# Minibinder variants against a Clostridia alkaline-shock protein

Target, an alkaline-shock protein from Clostridia: MENNNNLGQVKISNDVIVTIAGLAALEVEGVETITSLTDKLLKNNGVKIQIEDGKVTLDVVITVEYGMSIPDVSSKVQENVKNTVETMTGLEVSQVNIQVQEISFKKEREEKELAKQAKKEEAKLAKQAKKEEARQTTK

Starting design, a 71-residue minibinder: GPKLRTVNIDAETFNEALSRAVEVASDDPEVGDLVIAYVRMGDKVYRLEFEVIELENGRPKLILYPLEKLN

This is the structural model for those sequences.
């Protein structure tokens, strides 16, 4: 339950540490949230904590955007999670273990849909201009 | 009985934000008092919730609940 960084008058629980770690992971470019109703109801953000001999080990599960370098994203998550948790809680983080559970195609799909709409609008405008030109020449 | 206080805190560090919350809670403290702090640290904004769980020599001891990032 209680694994405190206690600034004298404030107790910080393991759940707070887990939340900080999850927020730090989501800050890294290329990391997407795995969100499900079950995870929210259990308050499981894909972060697990172990504390041994006063040192923190964090296991972090992430989804990475398609096209991102998994080693690069994973290293940045490790660094940001360690730095953020240590800075905010004062605890020593000995390990941040990253597991990439999924690759997300959401951003690629959204970009393709946006390009499709832009092409459709361009075609529509071209059709209208051609129609206007035809009207002017029929008299 | 117990009170709810809401504050806006500009802080450079998390420890600064915690110290400010303790100061707020120290004005006429009672067990069960709640402090909701909207803390700005650079470009990040958090909602922190504290509860006074104990008084020790008239000083409040707080617990921090899991925080929420607002932006």
């Amino acid at each position: 339950m209680e694994n405190n960084n206690n600034l004298g008058q404030v107790k910080i629980s393991n759940d707070v540490i887990v939340t900080i770690a999850g927020l730090a992971a989501l800050e890294v470019e290329g990391v997407e949230t795995i969100t499900s109703l079950t995870d929210k109801l259990l308050k499981n953000n894909g972060v697990k904590i172990q504390i041994e001999d006063g040192k923190v080990t964090l296991d972090v599960v992430i989804t990475v955007e398609y096209g991102m370098s998994i080693p690069d994203v994973s290293s940045k998550v490790q660094e940001n999670v360690k730095n953020t948790v240590e800075t905010m809680t004062g605890l020593e983080v000995s390990q941040v273990n990253i597991q990439v559970q999924e690759i997300s195609f959401k951003k690629e799909r959204e970009e393709k849909e946006l390009a499709k709409q832009a092409k459709k609008e361009e075609a529509k405008l071209a059709k209208q201009a051609k129609k206007e030109e035809a009207r002017q020449t029929t008299k | 009985g117990p009170k709810l206080r809401t504050v806006n805190i500009d802080a450079e560090t998390f420890n600064e934000a915690l110290s400010r919350a303790v100061e707020v809670a120290s004005d006429d403290p009672e067990v069960g008092d709640l402090v909701i702090a909207y803390v700005r640290m650079g470009d990040k904004v958090y909602r922190l919730e504290f509860e006074v769980i104990e008084l020790e020599n008239g000083r409040p001891k707080l617990i921090l609940y899991p925080l929420e990032k607002l932006n």

The site spans the target's N-terminal stretch, including the strand from G8 to I12, and a helical surface bearing D15, V16, T19, I20, L23, E27 and M88. The binder's fourth strand pairs with that target strand and continues across the helical surface, flanked by contacts from its first helix and third strand.

Structures and outcomes alike are computed predictions, with nothing measured in the lab. Each variant is made from and compared with the incumbent, the best design so far. Below, residues belong to the binder unless marked as the target's.

## 1. L64→F

If the binder undergoes L64→F, its complex is predicted to form far less readily. L64, in the fourth strand, pairs its backbone with target K11 and rests against target V16. Phenylalanine yields no reliable bound structure, suggesting too little room for a ring.

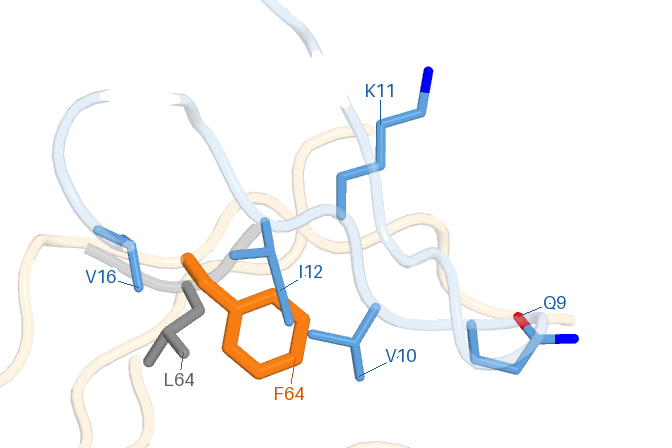
L64→F laid onto the earlier pose near target V10, K11, I12 and V16, with the old side chain gray, the new one orange and target residues blue. Only one of the repeated predictions is pictured each time, with dashes for its possible hydrogen bonds; the text counts only contacts that most of the models share.

## 2. K61→V

With K61→V, the binder is expected to hold the target more firmly, and this becomes the incumbent. The fourth-strand lysine puts a positive charge near target K11, whereas valine packs against target Q9 and K11. Relief of repulsion and valine's preference for strands plausibly both help. Hydrogen bonds also appear from N15 to target N3 and from E56 to target Q9.

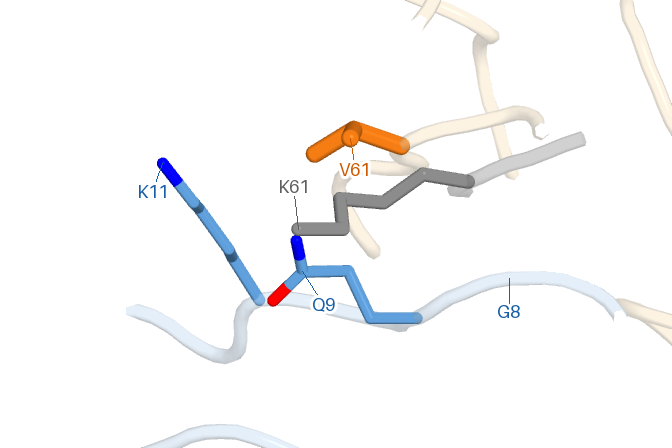
K61→V beside target G8, Q9 and K11.

## 3. R59→K + V61→I

The R59→K + V61→I variant's predicted engagement remains about steady, so the incumbent stays. Lysine keeps arginine's hydrogen bond to the backbone of target N6 and its contact with target L7, while isoleucine covers the same residues as valine. The bond from E56 to target Q9 disappears without evident cost.

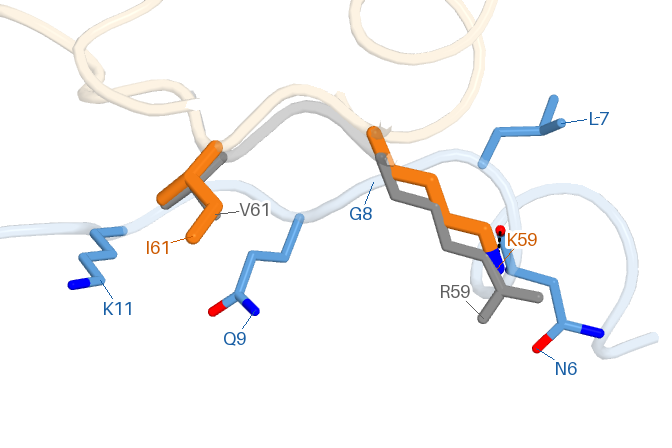
R59→K + V61→I along target N6, L7, G8, Q9 and K11.

## 4. L62→F

Prediction places L62→F far below the incumbent. L62 lies central to the strand pairing, bonding through its backbone to target Q9 and K11 while its side chain meets target V10. The variant cannot be placed with confidence, perhaps because the larger ring keeps the strands apart.

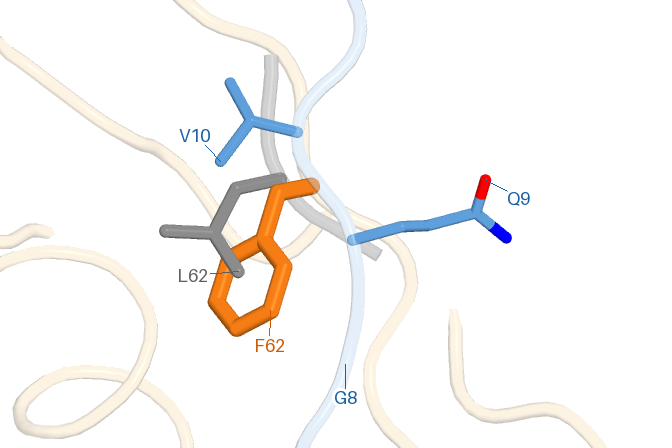
L62→F laid onto the earlier pose by target G8, Q9 and V10.

## 5. L64→P

For L64→P, modelled binding deteriorates sharply. Proline has no amide hydrogen to offer a neighbouring strand, which probably explains why backbone pairing with target K11 is lost. The side chain now touches target V10 and V16 instead of I12 and V16. Farther along, P66 leaves target D15, and L67 replaces K69 against target L23.

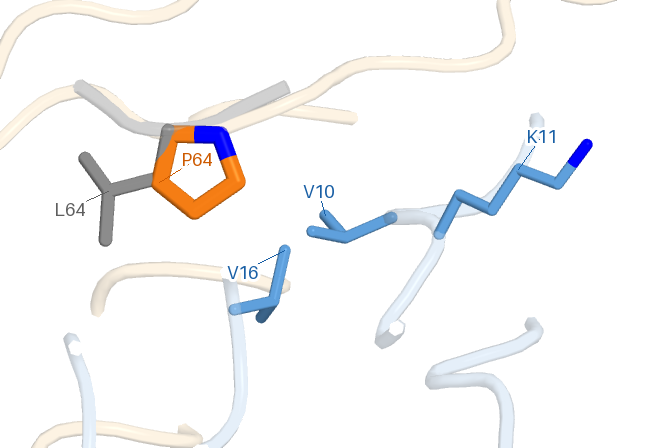
L64→P, with the old binder laid onto the new pose, near target V10, K11 and V16.

## 6. L64→D + L67→E

The mutant L64→D + L67→E is classed as strongly reducing predicted affinity. In the incumbent, L64 contacts target I12 and V16, and L67 contacts target T19 and I20. No dependable complex emerges with the two acids. Burying charge on this largely nonpolar surface is probably costly, though the edits cannot be judged separately.

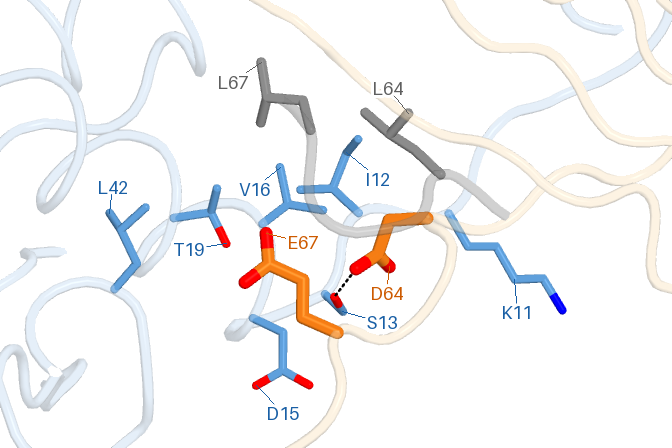
L64→D + L67→E among target K11, I12, S13, D15, V16 and T19.

## 7. F14→I

If the binder takes F14→I, the complex is expected to form much less readily. F14 reaches from the first helix to target M88. Isoleucine keeps that contact and adds target I20, but K44 loses its salt bridge to target E27, and L64 loses its backbone bond to target K11 and contact with target I12. The branched side chain may seat the binder differently.

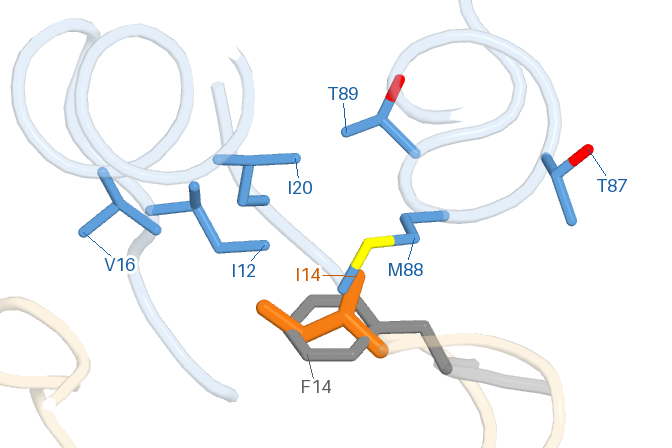
F14→I facing target I12, V16, I20 and M88.

## 8. S19→E

With S19→E, the modelled binder holds the target about as firmly, and the edit is not kept. This first-helix serine only grazes target N3 and N5, and glutamate only grazes target N3, so the new charge seems to have little to act on.

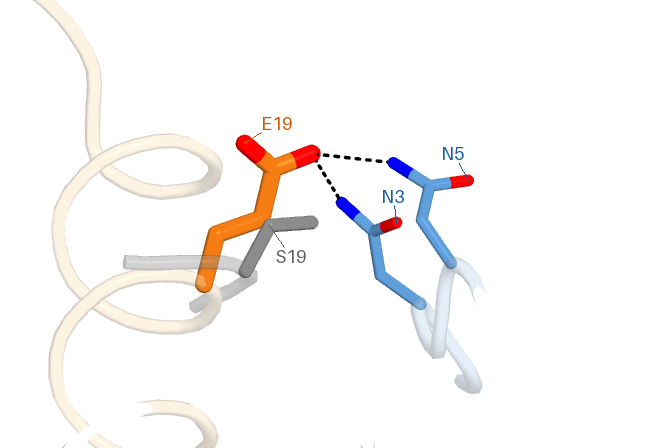
S19→E near target N3 and N5.

## 9. K69→Q

The K69→Q variant's computed engagement fades markedly. Near the end of the fourth strand, K69 lies across target L23 and forms a salt bridge with target E27. Shorter, neutral glutamine scarcely reaches either, so both packing and charge may matter. P66 gains contact with target T19, but N15 loses target N3 and L64 loses target I12.

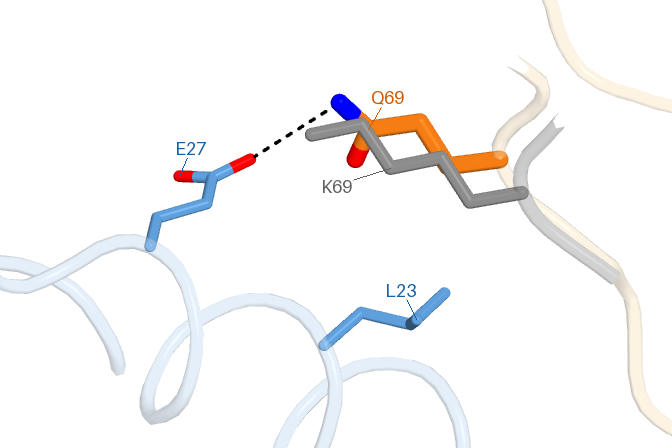
K69→Q beside target L23 and E27.

## 10. V61→R + L67→S

Computation puts V61→R + L67→S far below the incumbent, with no trustworthy bound arrangement. Arginine would restore positive charge where valine meets target Q9 and K11, and serine would remove most of leucine's packing against target T19 and I20. Either or both could be responsible.

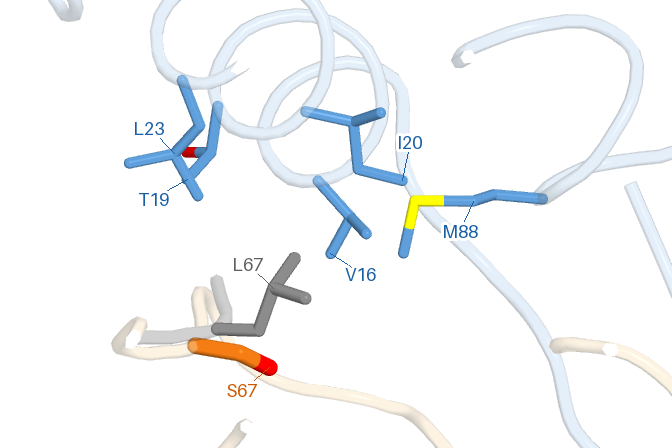
L67→S laid onto the earlier pose near target V16, T19, I20, L23 and M88.

## 11. Y65→M

For Y65→M, predicted binding deteriorates greatly. Both side chains merely brush target V16 from the fourth strand, so the contacts do not explain the result.

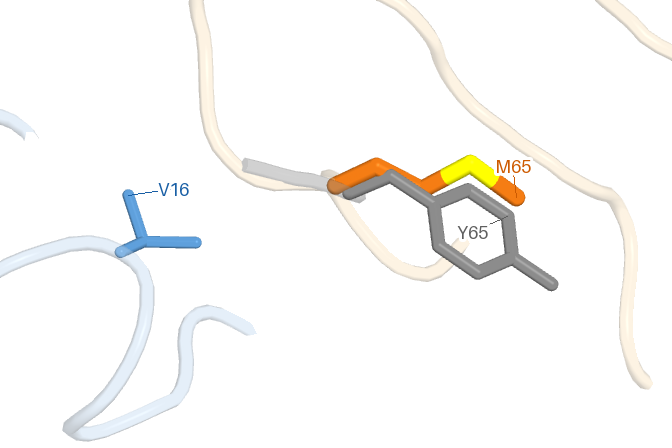
Y65→M next to target V16.

## 12. N15→Q + S26→A

The mutant N15→Q + S26→A is predicted to be affinity-enhancing, and both first-helix edits carry forward. N15 hydrogen-bonds to target N3, while the longer glutamine reaches the backbone of target M88. Position 26 hardly meets target L7 as either serine or alanine. The new bond and alanine's helix preference are both plausible contributors, but neither edit is tested alone.

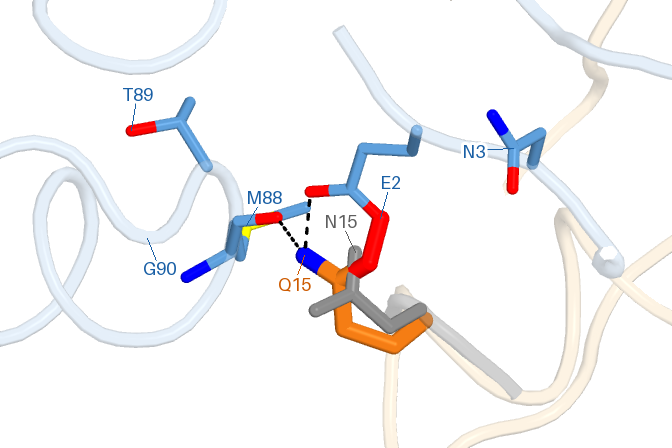
N15→Q with target E2, N3, M88, T89 and G90.

## 13. L67→R

If the binder undergoes L67→R, its complex is predicted to form far less readily. Leucine sits against target T19 and I20, and arginine leaves the binder without a reliable placement. A long, charged side chain probably suits this patch poorly, in line with the paired edits that put glutamate or serine here.

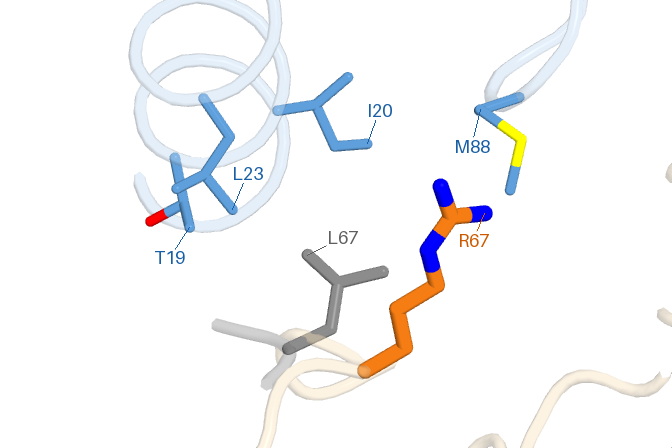
L67→R near target T19, I20, L23 and M88.

## 14. Q15→R + F50→W

With Q15→R + F50→W, the binder is expected to hold the target much less firmly. Q15 bonds to the backbone of target M88, and third-strand F50 rests on target V10. Either larger replacement might crowd the interface, but the variant's structure is too uncertain to tell.

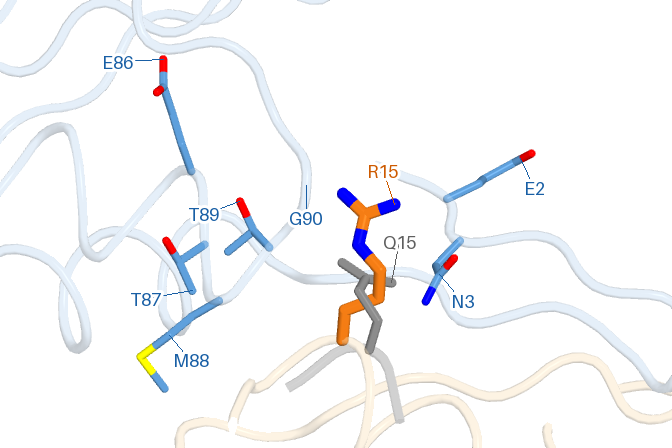
Q15→R near target N3, T87, M88, T89 and G90.

## 15. K69→I

The K69→I variant's modelled engagement fades steeply. Isoleucine preserves contact with target L23 but cannot form a salt bridge with target E27, and K44 loses its own bridge to that residue. Nonpolar packing alone appears insufficient to replace lysine.

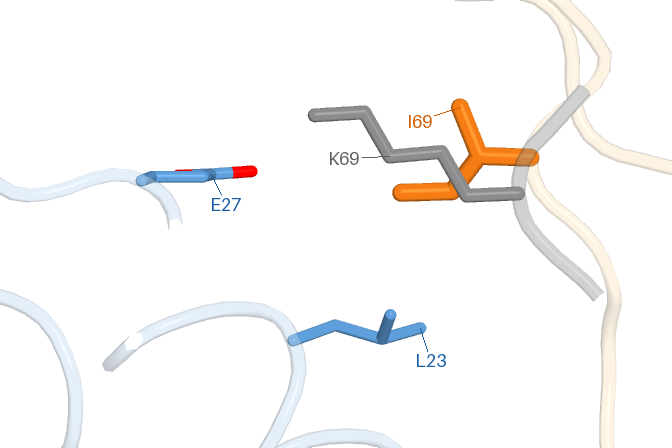
K69→I beside target L23 and E27.

## 16. R59→K

Prediction places R59→K roughly level with the incumbent, which stays. Early in the fourth strand, both residues bond to the backbone of target N6 and lie against target N6 and L7. The two long, positive side chains seem interchangeable at this loop.

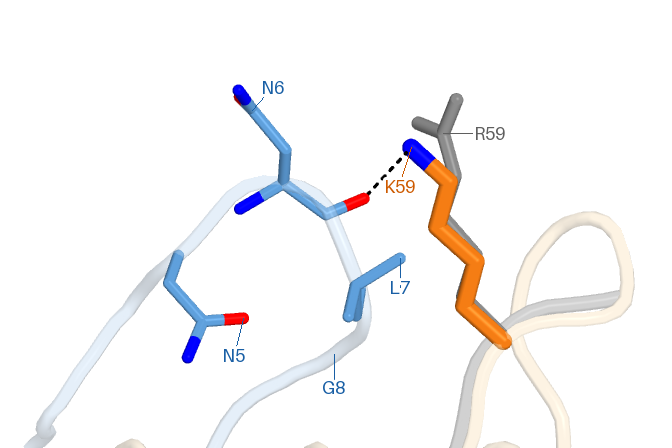
R59→K along target N5, N6, L7 and G8.

## 17. P66→K

For P66→K, computed binding improves, making this the incumbent. Proline contacts target D15, while lysine only skims target V16, so the benefit is probably indirect. Removing proline may let the fourth strand settle differently: I63 now meets target S13, and in the first helix S19 gains a hydrogen bond and V22 a contact with target N5. The salt bridge from K69 to target E27 is lost, so it appears dispensable in this setting.

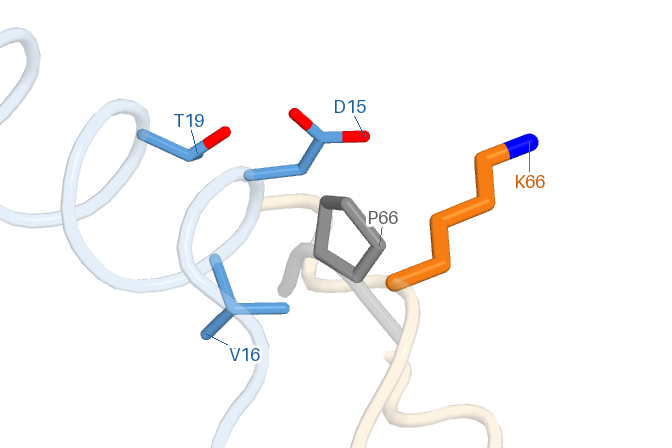
P66→K near target D15, V16 and T19.

## 18. R59→S

The mutant R59→S is predicted to be about affinity-neutral and is not retained. Serine gives up the bond to target N6 and the packing against target L7, staying at the fringe of that loop. Q15 and L18 also lose contacts with target N3, as does S19 with target N5. These outlying interactions apparently contribute little.

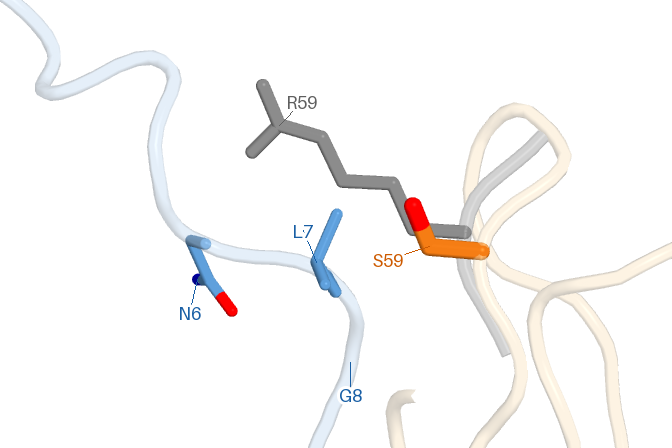
R59→S beside target N6, L7 and G8.

## 19. R59→K + K66→L

If the binder takes R59→K + K66→L, the complex is expected to form about as readily, so the incumbent stands. K59 preserves the contacts with target N6 and L7, and L66, like lysine, only brushes target V16. This suggests that the absence of proline matters more at position 66 than a positive charge.

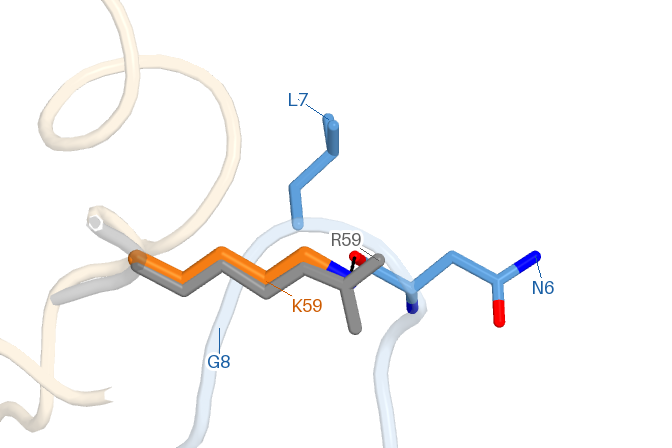
R59→K beside target N6, L7 and G8.

## The best design and what the target favors

The best design carries K61→V + N15→Q + S26→A + P66→K: GPKLRTVNIDAETFQEALSRAVEVAADDPEVGDLVIAYVRMGDKVYRLEFEVIELENGRPVLILYKLEKLN

It is predicted to bind far better than the start, and its interface is modelled with confidence.

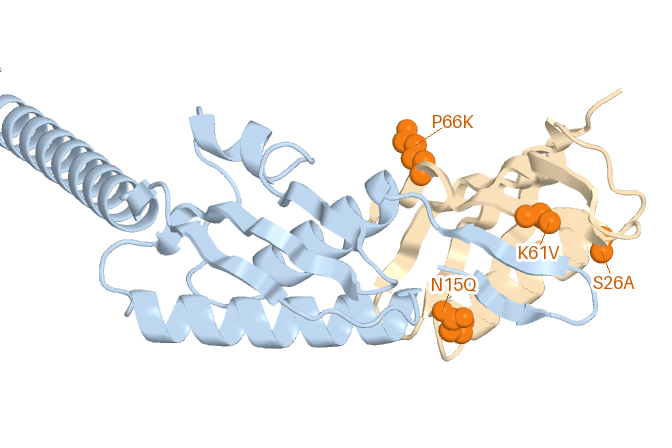
The whole final complex, with the target pale blue, the binder pale orange and side chains that differ from the start as orange spheres.

The predictions favor a binder strand whose backbone, at P60, L62 and L64, pairs with target Q9, K11 and S13. Around it they favor closely fitted nonpolar side chains: L62 and F50 on target V10, L64 on target I12 and V16, L67 on target V16 and I20, and F14 on target M88. Position 61 does well with valine or isoleucine opposite target K11, and position 66 with lysine or leucine. Lysine is preferred at 69, near target L23 and E27, and tyrosine at 65 for reasons the contacts leave open. Q15 and A26 are favored as a pair, while positions 19 and 59 tolerate the replacements tried.

The predictions argue against phenylalanine at 62 or 64, proline at 64 or 66, isoleucine at 14, positive charge at 61, and charged side chains on the nonpolar patch around target I12, V16 and I20.